The target was a putative bacterial GCN5-related N-acetyltransferase, possibly one domain of the full protein. The site examined comprised a stretch of strand and its neighboring loops, flanked by helices. The binder was a nanobody of 120 residues, numbered here sequentially rather than by an antibody scheme. All structures and effects on binding, however plausible, were computed and not measured.

Target sequence: MRIRDYRPSDAPVLAQIYARSVRGIGPRFYTPEQVEAWAALAPTVERVREAYGDGRVALVAVDDDDRPVGFSDVEPDGHINFLYCAPEAAGRGTMSALVDLLEDRAAALGYPRLHVEASEAARPFLLRRGFTLVARRELRIGDVPIHNYAMEKWLGNGRE

Starting nanobody: QVQLQESGGGLVQAGGSLRLSCAASGRTRSYPGIAWFRQTPGKEREFVAAINWRLGVTLYADSVKGRLTISRGNAKNTVSLQMNVLKPDDTAVYYCAAGRRLTPTGYAYWGQGTQVTVSS

Co-folded model of the target and the binder:
């Protein structure tokens, strides 16, 4: 497994990874109704290409055949929009590798802070990576109530 | 640019209901997050609720959960705030705001505000 920059040809697989990840890990923390509502937010291929064509840092974890198994990004204001890995790549350090490189890239660009809206599945992982909890967020997807967490991490001397 | 126009404010008795509307125009595709804030004299603006138009995802402040509902409006490019079981404490100027994502802060465009007054 290695990390590389996003290519537009990755977009169909990334869209699939989103829904597969949500349906794979989501049931451990959310009801079936919540999981399906969350999975239905999966971006279209066109939406992925539009978002990742805006100049943000977009990273893809790939297997030995250069096939995507995870992805993440950061926007110029330090916002992480996606952080997902395929179920077959879970528990193998894929998420750690993505976040490590993303933090290095963000620090190199002078971003003072990363921030993200983390699910129950992502929250303990991000806590171990030095993110702190800012707030629990009470959302609705259509009529389905669901929660996640606003979390952040200050880079370099932004907090000292 | 995004231009925002609030409507639907007014005087209502405690326990009553009111529906606010926010009409958005301009370059709205880049700003899918529409939020309501409120402000009483001498206090900072308080986040009330937000909706992502594209995704239909909503976010509420704890203080209004269960009484206020944000939704897409019936007209194009409108967002509604349905306010039920109103209390005198809900008296404020209500502002519509537009931003890139659902958050309590960081909104780029603001309406002029509409007054809501709840009497005993």
């Amino acid at each position: 497994m290695r990390i590389r920059d996003y290519r537009p040809s990755d977009a169909p697989v990334l869209a699939q990874i989103y829904a597969r990840s949500v349906r794979g890990i989501g049931p451990r923390f959310y009801t079936p109704e919540q999981v399906e509502a969350w999975a239905a937010l999966a971006p279209t291929v066109e939406r992925v290409r539009e978002a990742y064509g805006d100049g943000r840092v977009a990273l893809v974890a790939v297997d030995d055949d250069d096939r995507p198994v995870g992805f993440s990004d950061v926007e110029p204001d330090g916002h992480i929009n996606f952080l997902y890995c395929a179920p077959e790549a879970a528990g193998r350090g894929t998420m750690s590798a993505l976040v490590d490189l993303l933090e290095d890239r963000a620090a190199a660009l002078g971003y003072p802070r990363l921030h993200v809206e983390a699910s129950e599945a992502a929250r303990p992982f991000l806590l171990r990576r030095g993110f702190t909890l800012v707030a629990r967020r009470e959302l609705r997807i259509g009529d389905v109530p669901i929660h996640n967490y606003a979390m952040e991490k200050w880079l370099g001397n932004g907090r000292e | 640019q995004v231009q925002l126009q609030e409507s639907g404010g007014g005087l209502v008795q405690a326990g009553g209901s009111l529906r606010l509307s926010c009409a958005a125009s301009g370059r709205t595709r880049s700003y899918p997050g529409i939020a309501w804030f409120r402000q009483t004299p001498g206090k900072e603006r308080e986040f009330v609720a937000a909706i992502n138009w594209r995704l239909g995802v909503t976010l509420y402040a704890d203080s209004v959960k269960g009484r206020l509902t944000i939704s897409r409006g019936n007209a194009k490019n409108t967002v509604s705030l349905q306010m039920n079981v109103l209390k005198p404490d809900d008296t404020a100027v209500y502002y519509c705001a537009a931003g890139r994502r659902l958050t309590p802060t960081g909104y780029a465009y603001w309406g002029q505000g509409t007054q809501v007054t709840v009497s005993s």

In the starting model, the binder's CDR2 lay along target residues Arg137 to Gly142 and reached Leu41, while CDR3 met Glu75, Asp77, His79 and Arg137. Each candidate was built on the best design so far, the incumbent, and compared with it.

The first candidate, R101I in CDR3, ranked far worse. The binder's Arg101 had formed salt bridges with target Glu75 and Asp77 and rested against His79, whereas the isoleucine variant could not be docked with confidence. A short hydrocarbon side chain probably left this acidic patch without a partner.

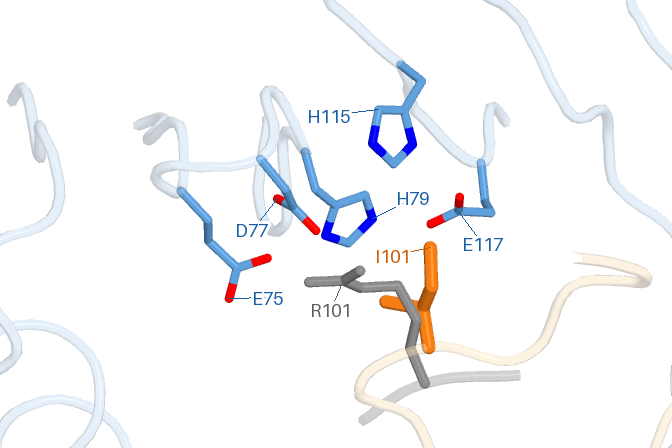
R101I beside target Glu75, Asp77, His79, His115 and Glu117, with the old side chain gray, the new one orange and target residues blue. Dashes in these pictures mark polar contacts in a single prediction; only those that persist from model to model count as bonds in the text.

With T58L in CDR2, predicted affinity fell. Leucine kept the main-chain hydrogen bond to target Arg140 and added side-chain contact with it, but binder Leu55 lost touch with target Leu41, and binder Val57 with target Leu139. The local gain apparently came at the expense of neighboring hydrophobic contacts.

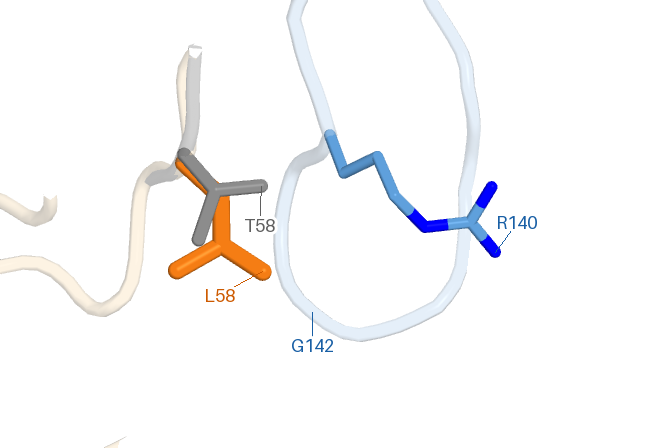
T58L with target Arg140 and Gly142.

L59F, also in CDR2, underperformed in silico. The binder's Leu59 had nestled against target Arg137 and Leu139, and phenylalanine retained only Leu139. A flat ring may have fitted less well than a branched aliphatic chain.

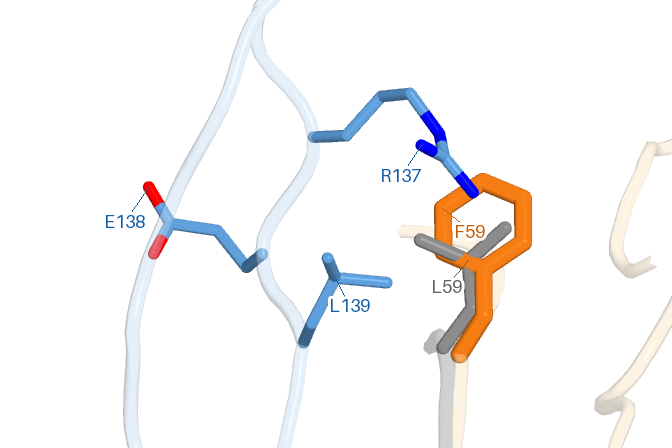
L59F with target Arg137, Glu138 and Leu139.

L59W likewise ranked worse. Tryptophan reached target Arg137 and Leu139 just as leucine had, so the contacts did not explain the decline.

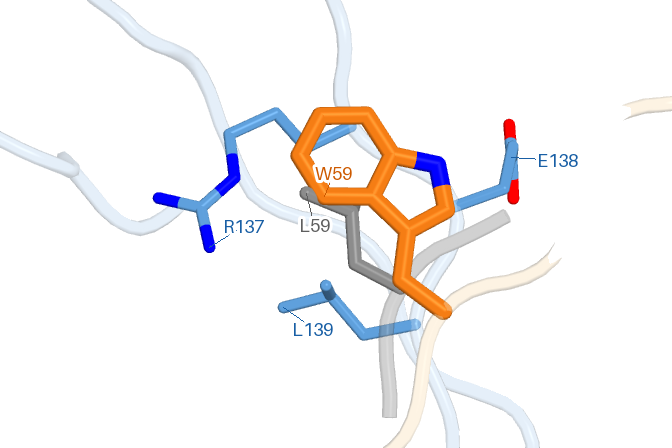
L59W with target Arg137, Glu138 and Leu139.

Predicted affinity decreased sharply with L59D. No reliable binding orientation emerged. Although aspartate could in principle pair with target Arg137, placing a charge against Leu139 presumably cost more than any such attraction returned.

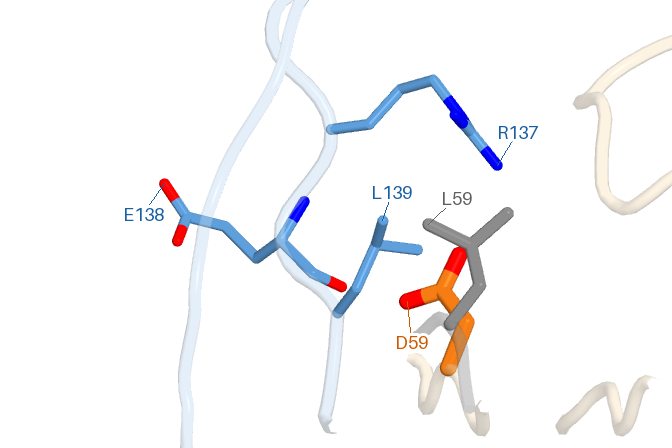
L59D with target Arg137, Glu138 and Leu139.

T58Q outperformed the incumbent in silico. Glutamine preserved the main-chain bond to target Arg140, lay against that residue and added a hydrogen bond to the backbone of Gly142, although binder Val57 lost contact with target Leu139. Leucine had also touched Arg140 without benefit, which suggested that the amide's reach to Gly142 mattered. The substitution was carried forward.

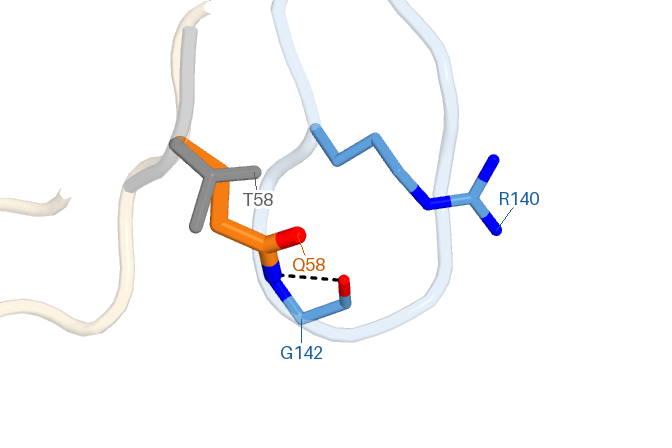
T58Q with target Arg140 and Gly142.

Predicted affinity rose with N52D in CDR2. Neither asparagine nor aspartate made persistent contact with the target. Nearby, binder Val57 gained contact with target Ile141, while binder Gly56 lost its main-chain bond to target Gly142. The effect may have been indirect, through the shape of the loop. This candidate became the incumbent.

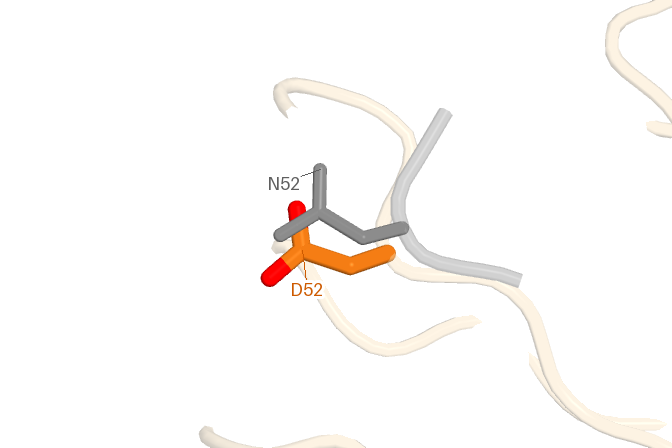
N52D, with no target residue close enough to be drawn.

R29K in CDR1 ranked about the same. The incumbent's Arg29 formed a salt bridge with target Glu50, whereas lysine found no stable partner. That ion pair therefore seemed to contribute little, and arginine stayed.

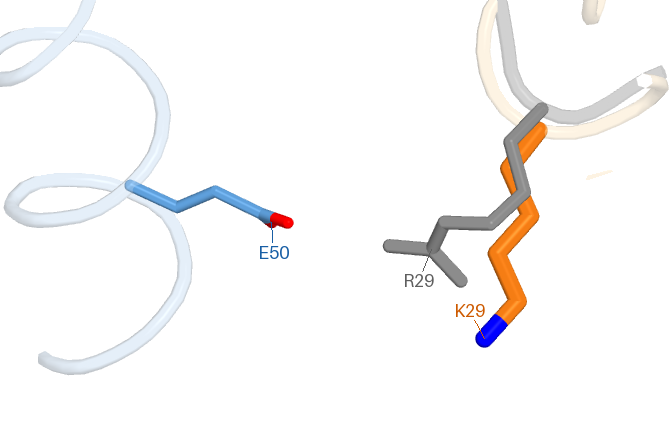
R29K with target Glu50.

L59A was much less likely to bind, by the model. Where leucine had fitted against target Arg137 and Leu139, alanine only grazed Glu138 and Leu139. A methyl group was probably too small to cover this surface.

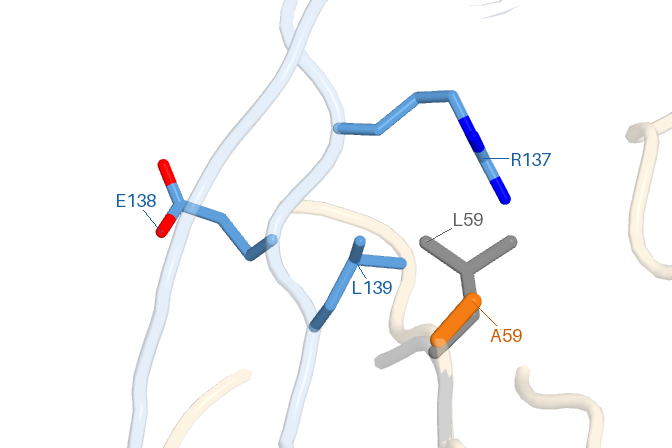
L59A with target Arg137, Glu138 and Leu139.

The CDR2 pair R54S+Q58T underperformed in silico. Serine relieved the close approach of binder Arg54 to the like-charged target Arg47, but also gave up most of the contact between them. Threonine kept the main-chain bond to target Arg140 while losing the side-chain contact with it and the hydrogen bond to Gly142; binder Val57 regained target Leu139. The result agreed with the earlier preference for glutamine, but the separate effect of R54S remained unknown.

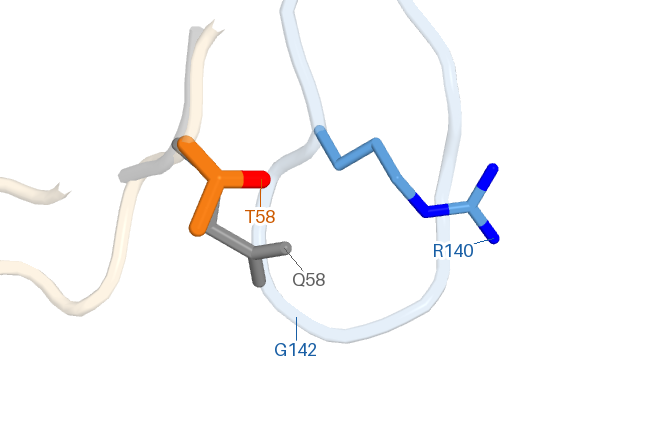
Q58T with target Arg140 and Gly142.

With Q58H, predicted affinity fell steeply. Histidine kept the main-chain pairing and touched target Arg140 and Gly142, but its side chain bonded to the backbone of Arg140 instead of Gly142. Binder Gly56 also recovered its bond to target Gly142. These contacts did not account for so large a loss, though the rigid ring may have been hard to accommodate.

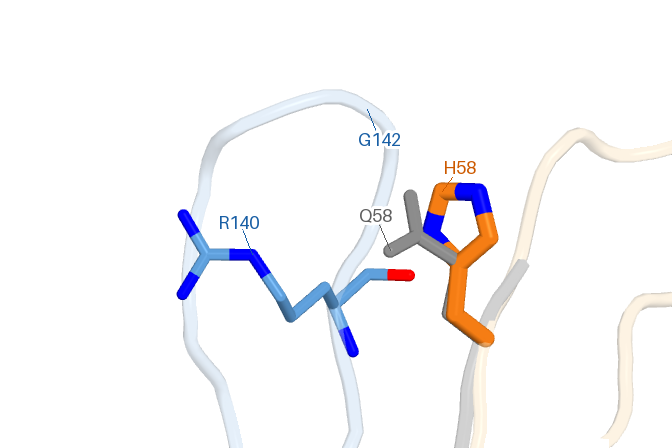
Q58H with target Arg140 and Gly142.

W53M+L102I, spanning CDR2 and CDR3, ranked better. Binder position 53 had no lasting target contact before or after, and Ile102 made the same backbone hydrogen bond to target Arg137 as leucine had. Binder Val57 regained contact with target Leu139, which may have helped. Neither substitution could be credited alone, and both entered the incumbent.

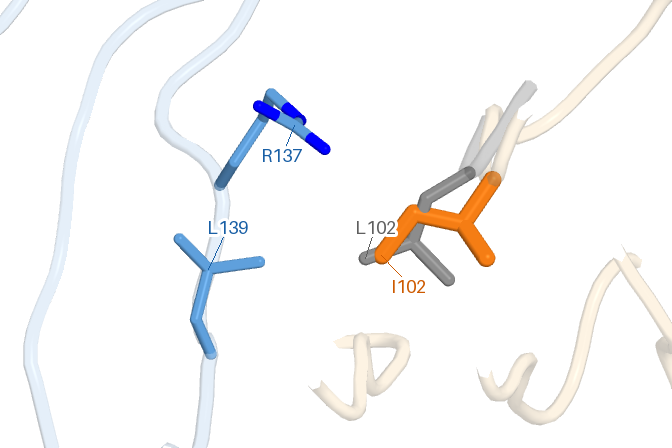
L102I with target Arg137 and Leu139.

L59V underperformed by a wide margin in silico. Valine still touched target Leu139 but no longer Arg137. Together with the alanine result, this implied that hydrophobicity was insufficient without leucine's length.

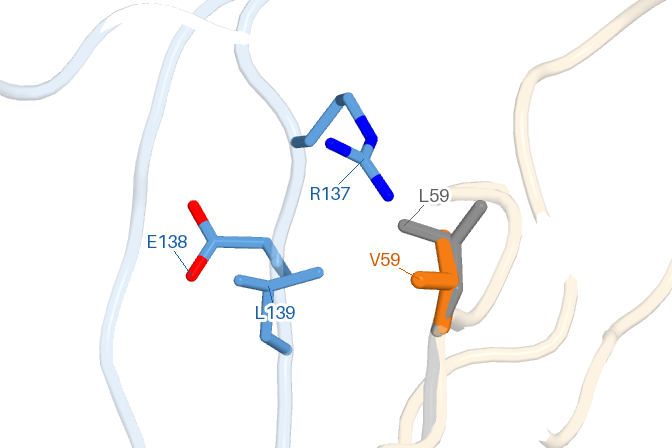
L59V with target Arg137, Glu138 and Leu139.

Predicted affinity was essentially unchanged by A108D in CDR3. Neither side chain engaged the target consistently, which may explain why the added charge was tolerated. Alanine was kept.

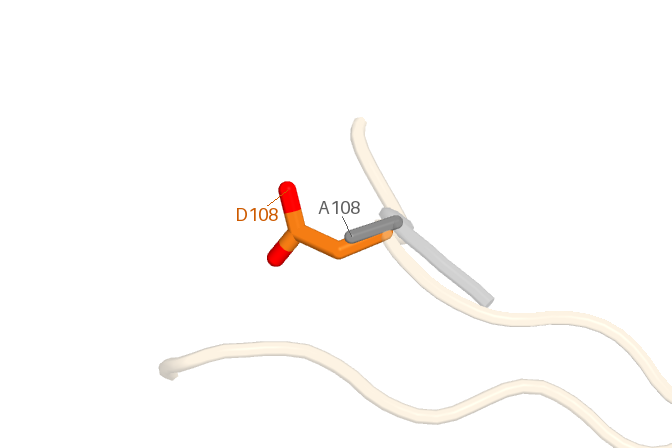
A108D, with no target residue close enough to be drawn.

P104T, in the same loop, increased predicted affinity. Neither proline nor threonine held a contact with the target, so the interface offered no direct explanation. Removing proline's backbone constraint might have let CDR3 settle more favorably. The substitution was adopted.

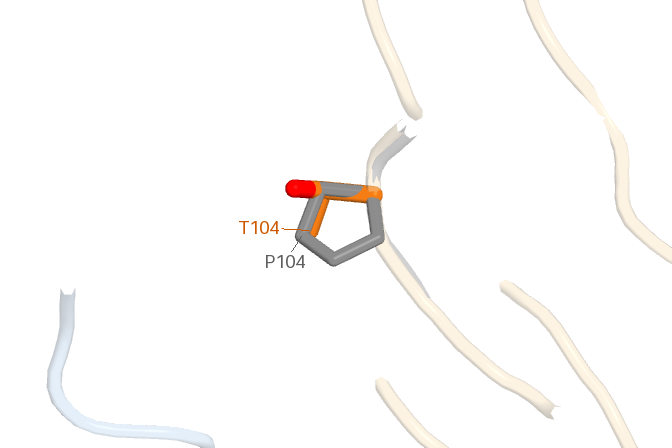
P104T, with no target residue close enough to be drawn.

Q58V was less likely to bind, by the model. Valine maintained the main-chain bond and side-chain contact with target Arg140, but could not hydrogen-bond to Gly142. A close approach of like charges, binder Asp62 and target Glu138, also disappeared, evidently without making up the loss.

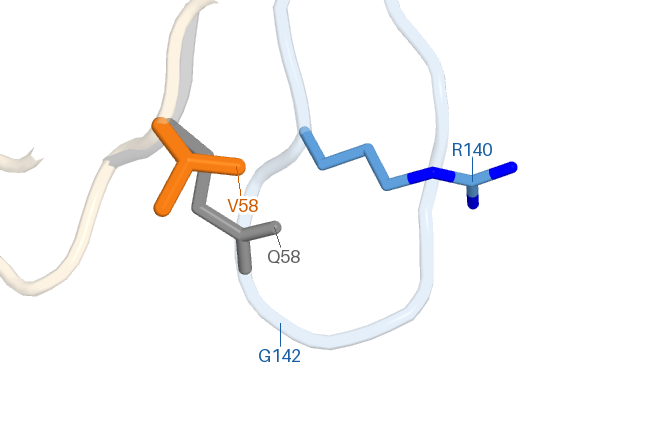
Q58V with target Arg140 and Gly142.

Predicted affinity decreased with R101Y. Arginine had bridged target Glu75 and Asp77 and hydrogen-bonded to His79. Tyrosine bonded to Asp77 and lay against His79 and His115, but as a neutral residue formed no salt bridges. Binder Arg100 also came near the like-charged target Arg56. Polar and aromatic contacts appeared to be only a partial replacement for the positive charge.

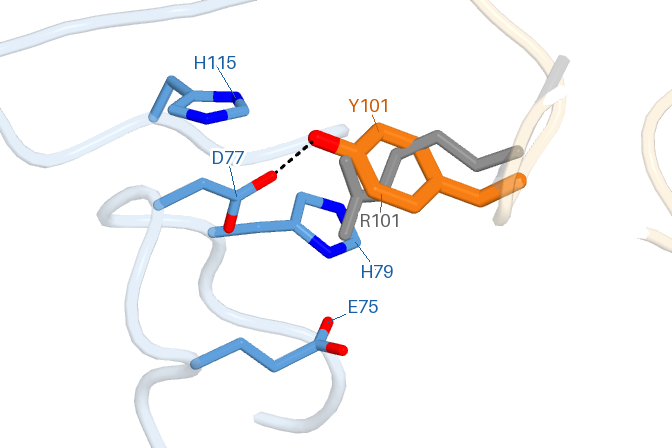
R101Y with target Glu75, Asp77, His79 and His115.

The neighboring substitution R100M left the ranking about level. Arginine had only brushed target Glu75, and methionine only brushed Asp77. Unlike its neighbor, binder Arg100 thus seemed dispensable, although the incumbent was retained.

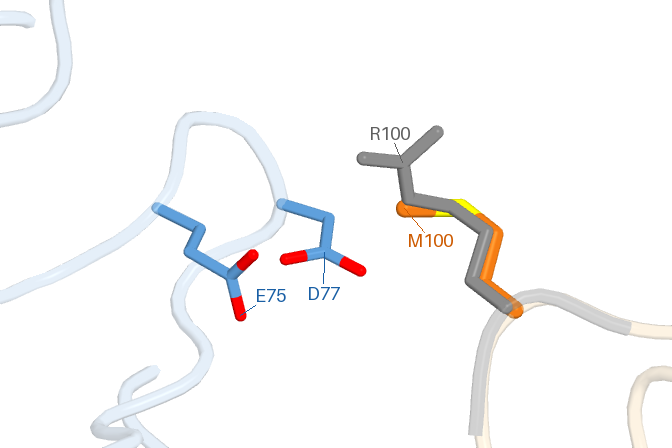
R100M with target Glu75 and Asp77.

The best design overall carried N52D+W53M+T58Q+L102I+P104T. It ranked far better than the starting nanobody, and its interface was predicted with confidence.

Final nanobody: QVQLQESGGGLVQAGGSLRLSCAASGRTRSYPGIAWFRQTPGKEREFVAAIDMRLGVQLYADSVKGRLTISRGNAKNTVSLQMNVLKPDDTAVYYCAAGRRITTTGYAYWGQGTQVTVSS

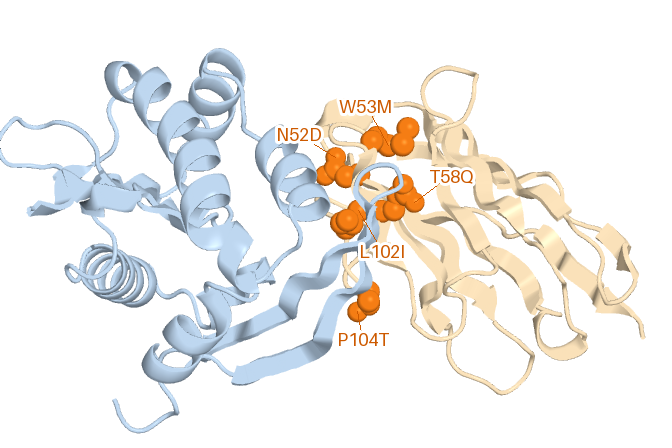
The final complex, with the target pale blue, the binder pale orange and side chains that differ from the start shown as orange spheres.

Taken together, the predictions favored a binder that paired its backbone with the target's exposed strand, through Gln58 to target Arg140 and Tyr60 to target Glu138, and supported that pairing with closely fitted side chains. Binder position 59 called for leucine against target Arg137 and Leu139: aromatic rings were worse, and smaller or acidic residues far worse. Position 58 favored glutamine, whose flexible polar side chain reached the backbone of target Gly142. Position 101 favored arginine opposite target Glu75, Asp77 and His79. Binder Leu55 and Val57, never varied, together covered the target's hydrophobic Leu41, Leu139 and Ile141.

The model was largely indifferent to the substitutions tested at binder positions 29, 100 and 108, while Asp52, Thr104 and the Met53 and Ile102 pair were favored without adding target contacts of their own. The changes it most disfavored were shortening or charging Leu59, placing histidine at position 58, and replacing Arg101 with a short nonpolar side chain.